# Designing a minibinder against RaiA

Our target is the ribosome-associated translation inhibitor RaiA from an Acidobacteriota bacterium. The site lies mostly on its strands, where leucine, valine and isoleucine side chains sit among charged and polar ones.

Target sequence: MRLLLTGRQVEITSTLRRLVDARLAKLERRLGDALMSVQVVLSKEKNRFVAEIVTHARQDHILTGVGTAASWSASLTGAVKKVLQQAETVKGKWQQRKRSATSVRNLPPAVQVRAPRTRRRA

We start from a helical minibinder of 87 residues: SERRRRLLRAIDRLEREVEAEAERRGSRKFLTRMRTFVNAMRFVVQFARSKSFVRKLRRKFRRKVRRDRGAGRKVERLFEKLFRALA

Predicted complex (target, then binder):
Amino acid sequence: MRLLLTGRQVEITSTLRRLVDARLAKLERRLGDALMSVQVVLSKEKNRFVAEIVTHARQDHILTGVGTAASWSASLTGAVKKVLQQAETVKGKWQQRKRSATSVRNLPPAVQVRAPRTRRRA
Amino acid sequence: SERRRRLLRAIDRLEREVEAEAERRGSRKFLTRMRTFVNAMRFVVQFARSKSFVRKLRRKFRRKVRRDRGAGRKVERLFEKLFRALA
């Protein structure tokens, strides 16, 4: 997954980068190959940590989420949750097309004969 | 590239105008919603270049503006100018 991580008047330390990576792992796991790239923008206002996520997904779908909380961990978790909520709506469209594309006429035979064919008998 | 830098500067101007409009409205919700579009434009310029993505983003923006009955004339003009440049 390609990630663009930006701080709005927030220093992106290696510790903060690792936290972002850890929180995005769920997004990456749930979207799999449908996930093309992700932007995360981090900002802090007073006592509020804000994480804004824009996700570029399969078929150029745009999934977004904003989390605001008292910690980076909670704000990132909230933002990811909202992105995943949008992903569920779009995932149905991907699954609907996938079912169409894999309808029974295009599937290979169930029996694989590779082992007998590749056997070397000297 | 110089074009990329010009686009990023124009996006920075747009963000400042979004912030000013949000202040005039006294609305953090307006700020959050419009900033998502600003962030997505930066993402396109810096990272996720796709004409289809830009078209979908522009459509999403127009739908949101219509639903909210506007985003301020200057904000709308700057967004549309940038969408044209990214197309």
């Amino acid at each position: 997954m390609r990630l663009l991580l930006t701080g709005r008047q927030v220093e992106i330390t290696s510790t903060l980068r690792r936290l972002v990576d850890a929180r995005l792992a769920k997004l990456e796991r749930r979207l799999g190959d449908a996930l093309m790239s992700v932007q995360v923008v981090l900002s802090k206002e007073k006592n509020r940590f804000v994480a804004e996520i824009v996700t570029h997904a399969r078929q150029d779908h745009i999934l977004t989420g904003v989390g605001t909380a008292a910690s980076w961990s909670a704000s990132l978790t909230g933002a990811v949750k909202k992105v995943l909520q949008q992903a569920e709506t779009v995932k149905g469209k991907w699954q609907q097309r996938k079912r169409s594309a894999t309808s029974v006429r295009n599937l290979p035979p169930a029996v694989q004969v590779r082992a007998p064919r590749t056997r070397r008998r000297a | 590239s110089e074009r990329r830098r010009r686009l990023l500067r124009a996006i920075d101007r747009l963000e400042r105008e979004v912030e000013a409009e949000a202040e005039r409205r006294g609305s953090r919700k307006f700020l959050t919603r419009m900033r998502t579009f600003v962030n997505a434009m930066r993402f396109v310029v810096q990272f996720a270049r796709s004409k289809s993505f830009v078209r979908k983003l522009r459509r999403k923006f127009r739908r949101k503006v219509r639903r909210d009955r506007g985003a301020g004339r200057k904000v709308e003009r700057l967004f549309e100018k940038l969408f044209r440049a990214l197309a």

Every structure and outcome we discuss is computed, not measured. Each candidate is made from the best design so far, the current lead, and compared with it. Edits always refer to binder residues.

## 1. F47->I

We begin in a binder loop, where F47 rests against the target's R2, L3, L4 and S37, and edit it to isoleucine. Predicted binding is sharply reduced. No reliable pose emerges. Isoleucine is hydrophobic too, but it is shorter and branches near the backbone, so it may fail to span this patch.

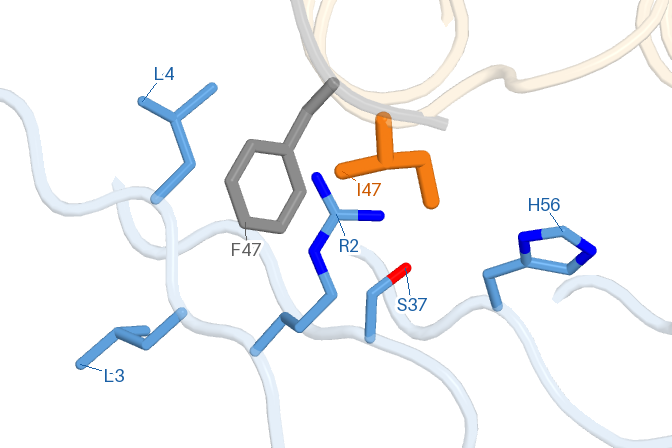
F47->I laid onto the earlier pose, with the old side chain gray, the new one orange, and target R2, L3, L4, S37 and H56 blue. Only one of the repeated predictions is pictured each time, with dashes for its possible hydrogen bonds; only those that persist from model to model count as bonds in the text.

## 2. T32->S and K60->R

T32, in binder helix 2, touches target V66, while K60, in helix 3, hydrogen-bonds to the backbone of target I62. With serine and arginine there, the candidate scores below the current lead. S32 only grazes target E52, and R60 bonds to and packs against target T64 instead. Losing either original contact could be the cost.

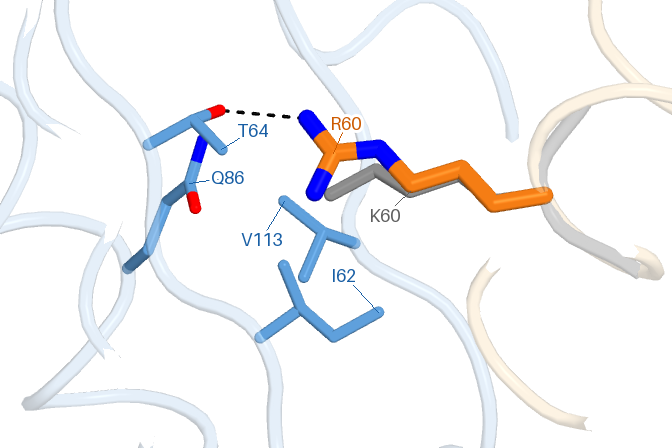
K60->R with target I62, T64, Q86 and V113, the old binder laid onto the new pose.

## 3. R28->M and Q46->K

Both edits fall in helix 2. R28 forms a salt bridge with target E45, close to the like-charged target R48, and Q46 lies against target L4. The calculation strongly disfavors the pair. K46 still reaches L4, but M28 merely brushes R48. The missing salt bridge is a plausible cause, though the new charge beside a leucine may also matter.

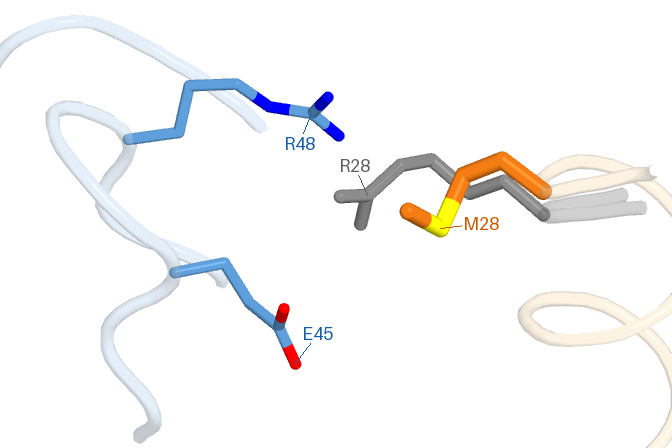
R28->M with target E45 and R48.

## 4. E15->Q and R35->L

E15, in helix 1, pairs with target R8. R35, in helix 2, pairs with target E45 and leans on target R8 and E52. Replacing both with neutral residues is expected to hurt badly. The binder can no longer be placed with confidence, perhaps because it gives up charge pairing on both helices at once.

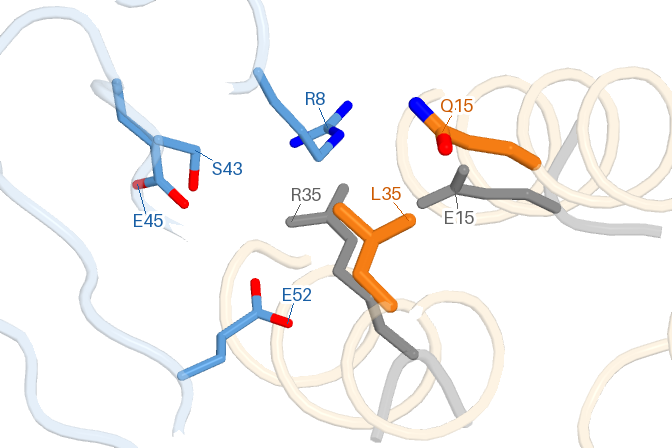
R35->L and E15->Q with target R8, S43, E45 and E52.

## 5. L57->K

L57, in helix 3, packs against target I62, and here it becomes lysine. This candidate scores far below the current lead. Its pose is uncertain, but the chemistry suggests a reason: a charged amine is a poor partner for isoleucine and is costly to shield from water.

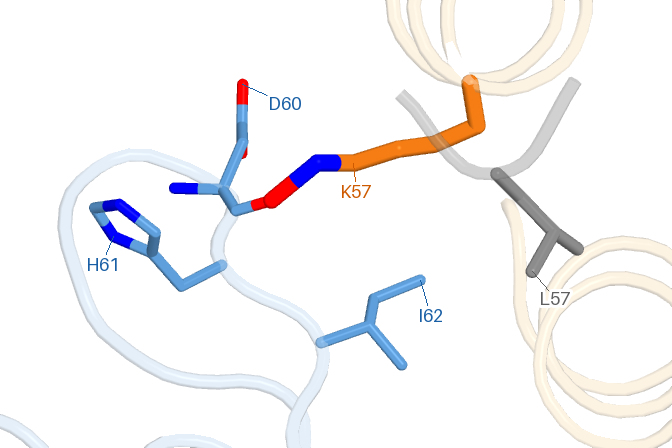
L57->K with target D60, H61 and I62.

## 6. K56->A and K60->I

These helix 3 lysines hydrogen-bond to the target backbone, K56 at Q59 and K60 at I62, and K56 also touches target D60. With alanine and isoleucine, predicted binding is greatly reduced. There is no dependable pose to inspect. Neither new side chain can donate a hydrogen bond, which may loosen this helix's hold.

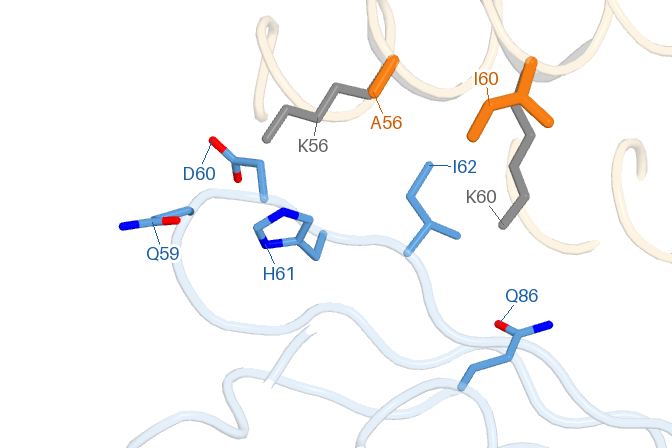
K56->A and K60->I laid onto the earlier pose, with target Q59, D60, H61, I62 and Q86.

## 7. F43->N

From helix 2, F43 covers the target's L4, S37, V38, Q39, V54 and H56. Asparagine in its place is heavily disfavored by the calculation. No convincing complex forms, probably because a small polar amide cannot cover the surface that the nonpolar ring does.

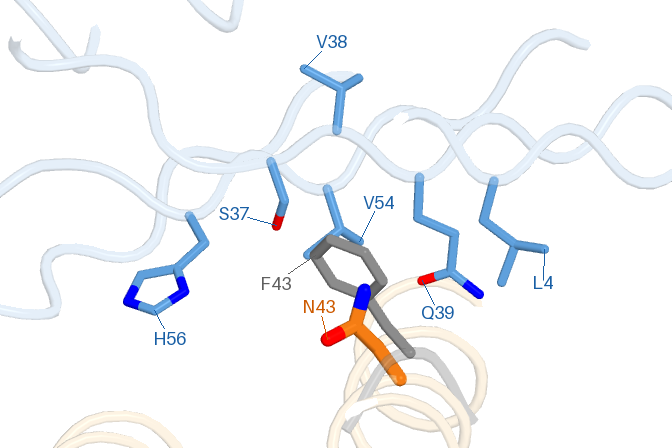
F43->N with target L4, S37, V38, Q39, V54 and H56.

## 8. N39->L

N39, also in helix 2, hydrogen-bonds to target R8 and E52 and makes a backbone hydrogen bond with target Q39. The edit to leucine is expected to hurt a great deal. L39 packs against target Q39, V41, E52, I53 and V54, yet the hydrogen bonds vanish, and binder F43 and F47 lose some packing. Extra hydrophobic contact apparently cannot pay for leaving polar partners unsatisfied.

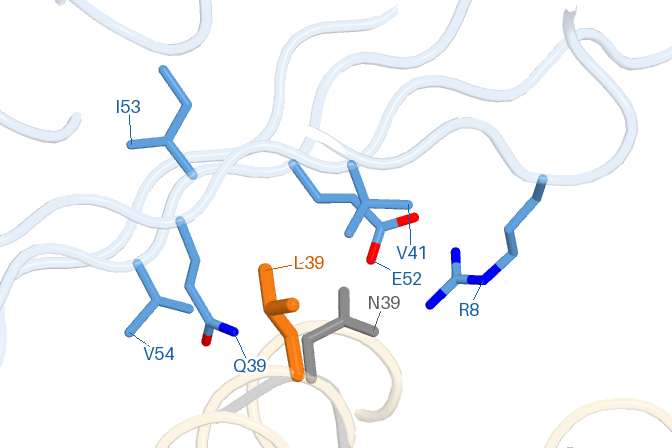
N39->L with target R8, Q39, V41, E52, I53 and V54.

## 9. R35->K and F47->M

We return to R35, with its bridge to target E45 and packing on R8 and E52, and to F47, which lies over target R2, L3, L4 and S37. Together, lysine and methionine score well below the current lead. K35 loses the bridge and packing but stays near the positive R8, while M47 reaches only R2 and L4. Either loss could be responsible.

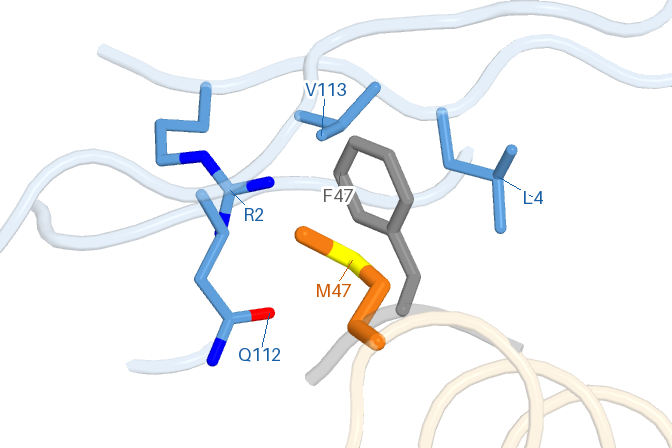
F47->M with target R2, L4, Q112 and V113, the old binder laid onto the new pose.

## 10. E15->D and F53->L

Both edits shrink a side chain while keeping its character. E15 pairs with target R8, and F53, in helix 3, sits against target H56, D60 and I62. Predicted binding is markedly reduced. Both new residues keep the same partners. Elsewhere, binder A40 leaves target V54 and binder F47 gains a backbone hydrogen bond with target R2. These contacts do not explain so large a drop.

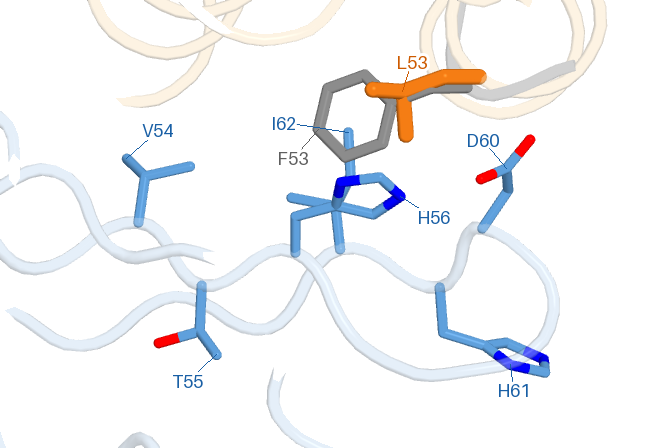
F53->L with target V54, T55, H56, D60, H61 and I62.

## 11. F53->N and K56->Q

Now amides replace F53, which touches target H56, D60 and I62, and K56, which bonds to the backbone of target Q59 and touches D60. The calculation disfavors this by a wide margin. It finds no trustworthy pose. Helix 3 loses both a large nonpolar surface and a positive charge near D60, and either may matter.

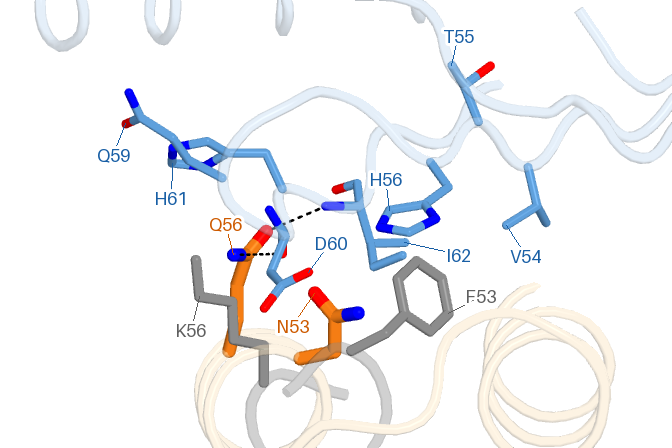
F53->N and K56->Q with target V54, T55, H56, Q59, D60, H61 and I62.

## 12. S52->G

S52, in helix 3, hydrogen-bonds to and packs against target D60. Glycine removes its side chain altogether. The edit is expected to help, and this candidate becomes the current lead. G52 hardly touches D60, and binder R35 loses its packing on target E52, so the contacts offer no explanation. Perhaps glycine lets the neighboring loop settle more comfortably.

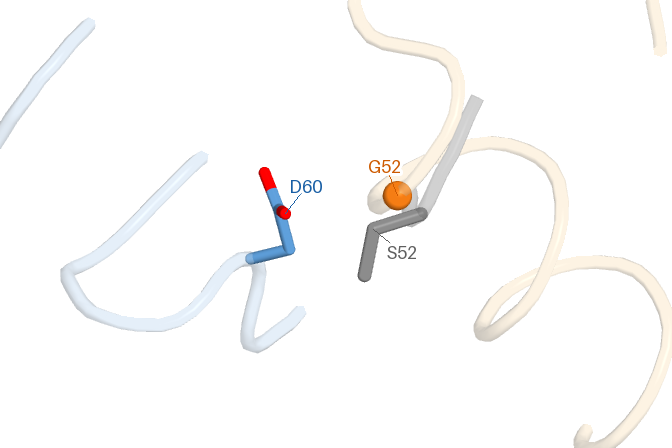
S52->G with target D60.

## 13. E15->Y and F43->H

In the current lead, E15 still pairs with target R8, and F43 covers target S37, V38, Q39 and V54. With tyrosine and histidine, the candidate scores far lower. Y15 lies against R8 without a salt bridge. H43 keeps the ring's partners, reaches target H56 and hydrogen-bonds to S37. The lost charge pair or the more polar ring may outweigh those additions.

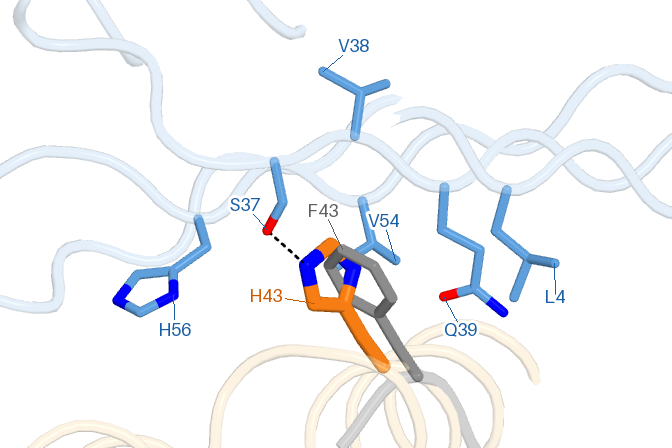
F43->H with target L4, S37, V38, Q39, V54 and H56.

## 14. T36->I and F47->M

T36, in helix 2, touches target T64. F47 covers target R2, L3, L4 and S37, and in the current lead also has a backbone hydrogen bond with R2. Predicted binding is improved, and both edits carry forward as the current lead.

I36 keeps T64 and adds target V54 and V66, while M47 retains the ring's packing without the hydrogen bond. Isoleucine between valines is an appealing explanation, but we cannot divide the credit. Methionine's presence here does cast suspicion on R35->K in candidate 9.

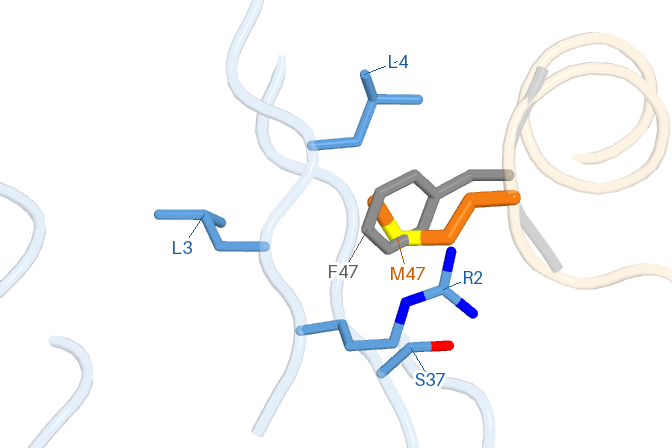
F47->M with target R2, L3, L4 and S37.

## 15. I36->A

Next, I36, which spans target V54, T64 and V66, is trimmed to alanine. This is expected to hurt severely. A36 makes only a glancing contact with target E52, and binder T32 comes away from V66. The position seems to need hydrophobic bulk, although this edit does not compare isoleucine with the original threonine.

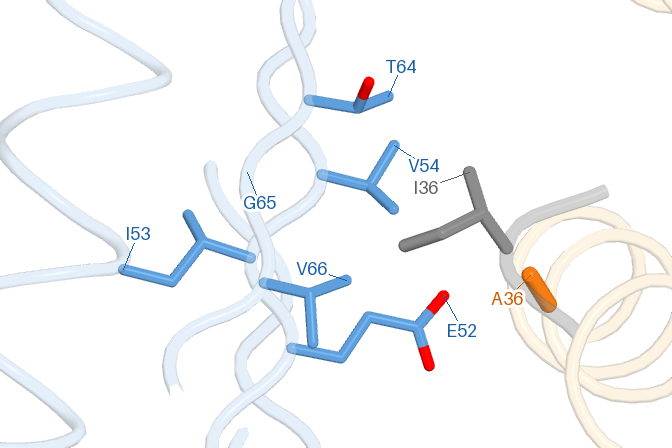
I36->A with target E52, I53, V54, T64, G65 and V66.

## 16. T32->F and K56->T

T32 touches target V66, and K56 bonds to the backbone of target Q59 while touching D60. With phenylalanine and threonine, predicted binding is essentially unchanged, so we keep the current lead. F32 spreads over target V50, E52 and V66, and T56 bonds to the D60 backbone and touches target I62. Meanwhile, binder F43 and A48 lose target H56, and binder M47 loses target S37. Gains and losses may cancel.

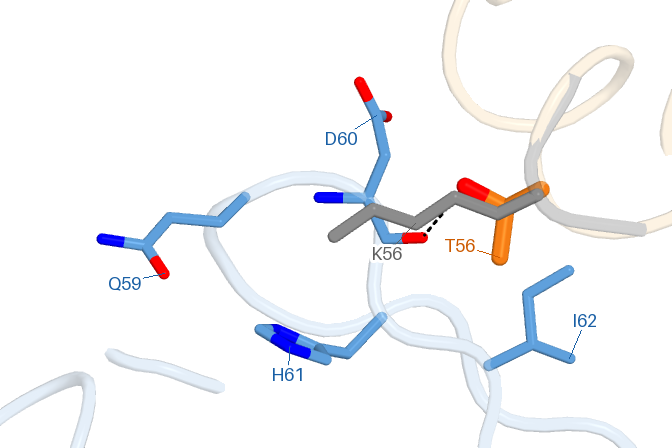
K56->T with target Q59, D60, H61 and I62.

## 17. F53->Q

Here F53, lying against target H56, D60 and I62, is edited on its own to glutamine. The calculation strongly disfavors it. Q53 hydrogen-bonds to D60 but loses H56 and I62, and binder N39, Q46 and M47 each lose contact too. Since candidates carrying leucine or asparagine here also score poorly, the large aromatic ring may be what fits.

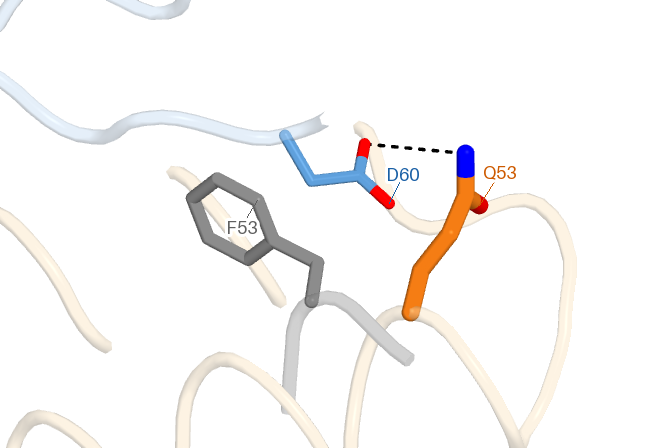
F53->Q with target D60, the old binder laid onto the new pose.

## What this target wants

The best design is candidate 14, carrying T36->I, F47->M and S52->G. It scores far above the start, and its predicted interface is confident.

Final sequence: SERRRRLLRAIDRLEREVEAEAERRGSRKFLTRMRIFVNAMRFVVQMARSKGFVRKLRRKFRRKVRRDRGAGRKVERLFEKLFRALA

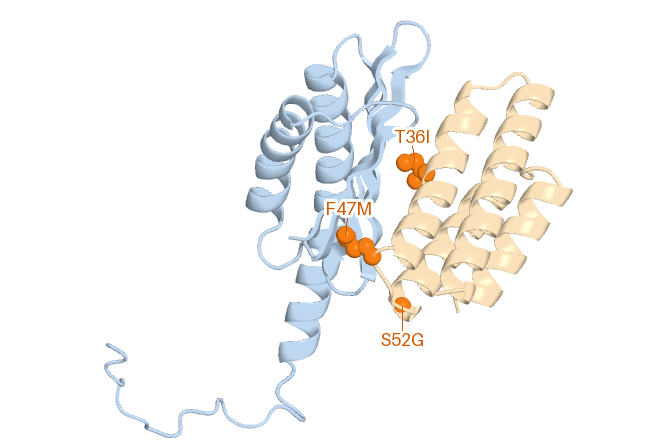
The final complex, with the target pale blue, the binder pale orange, and side chains that differ from the start as orange spheres.

The predictions favor substantial nonpolar side chains across the target's strands. On binder helix 2, that means I36 against target V54, T64 and V66, and F43 over target S37, V38, Q39, V54 and H56. Binder position 47 accommodates methionine or phenylalanine on the patch around target L4. On helix 3, F53 and L57 cover target I62.

Among these, the predictions favor specific polar partners, especially binder N39 hydrogen-bonded to target E52. Binder E15 with target R8, binder R28 with target E45, and binder R35 beside target E52 also look worth keeping, though each is tested only in paired edits. Glycine is preferred to serine at binder position 52, and positions 32 and 56 show some latitude when changed together.

The calculations argue against shrinking the hydrophobic anchors or making them polar, against isoleucine at binder position 47, and against trading N39's hydrogen bonds for more packing.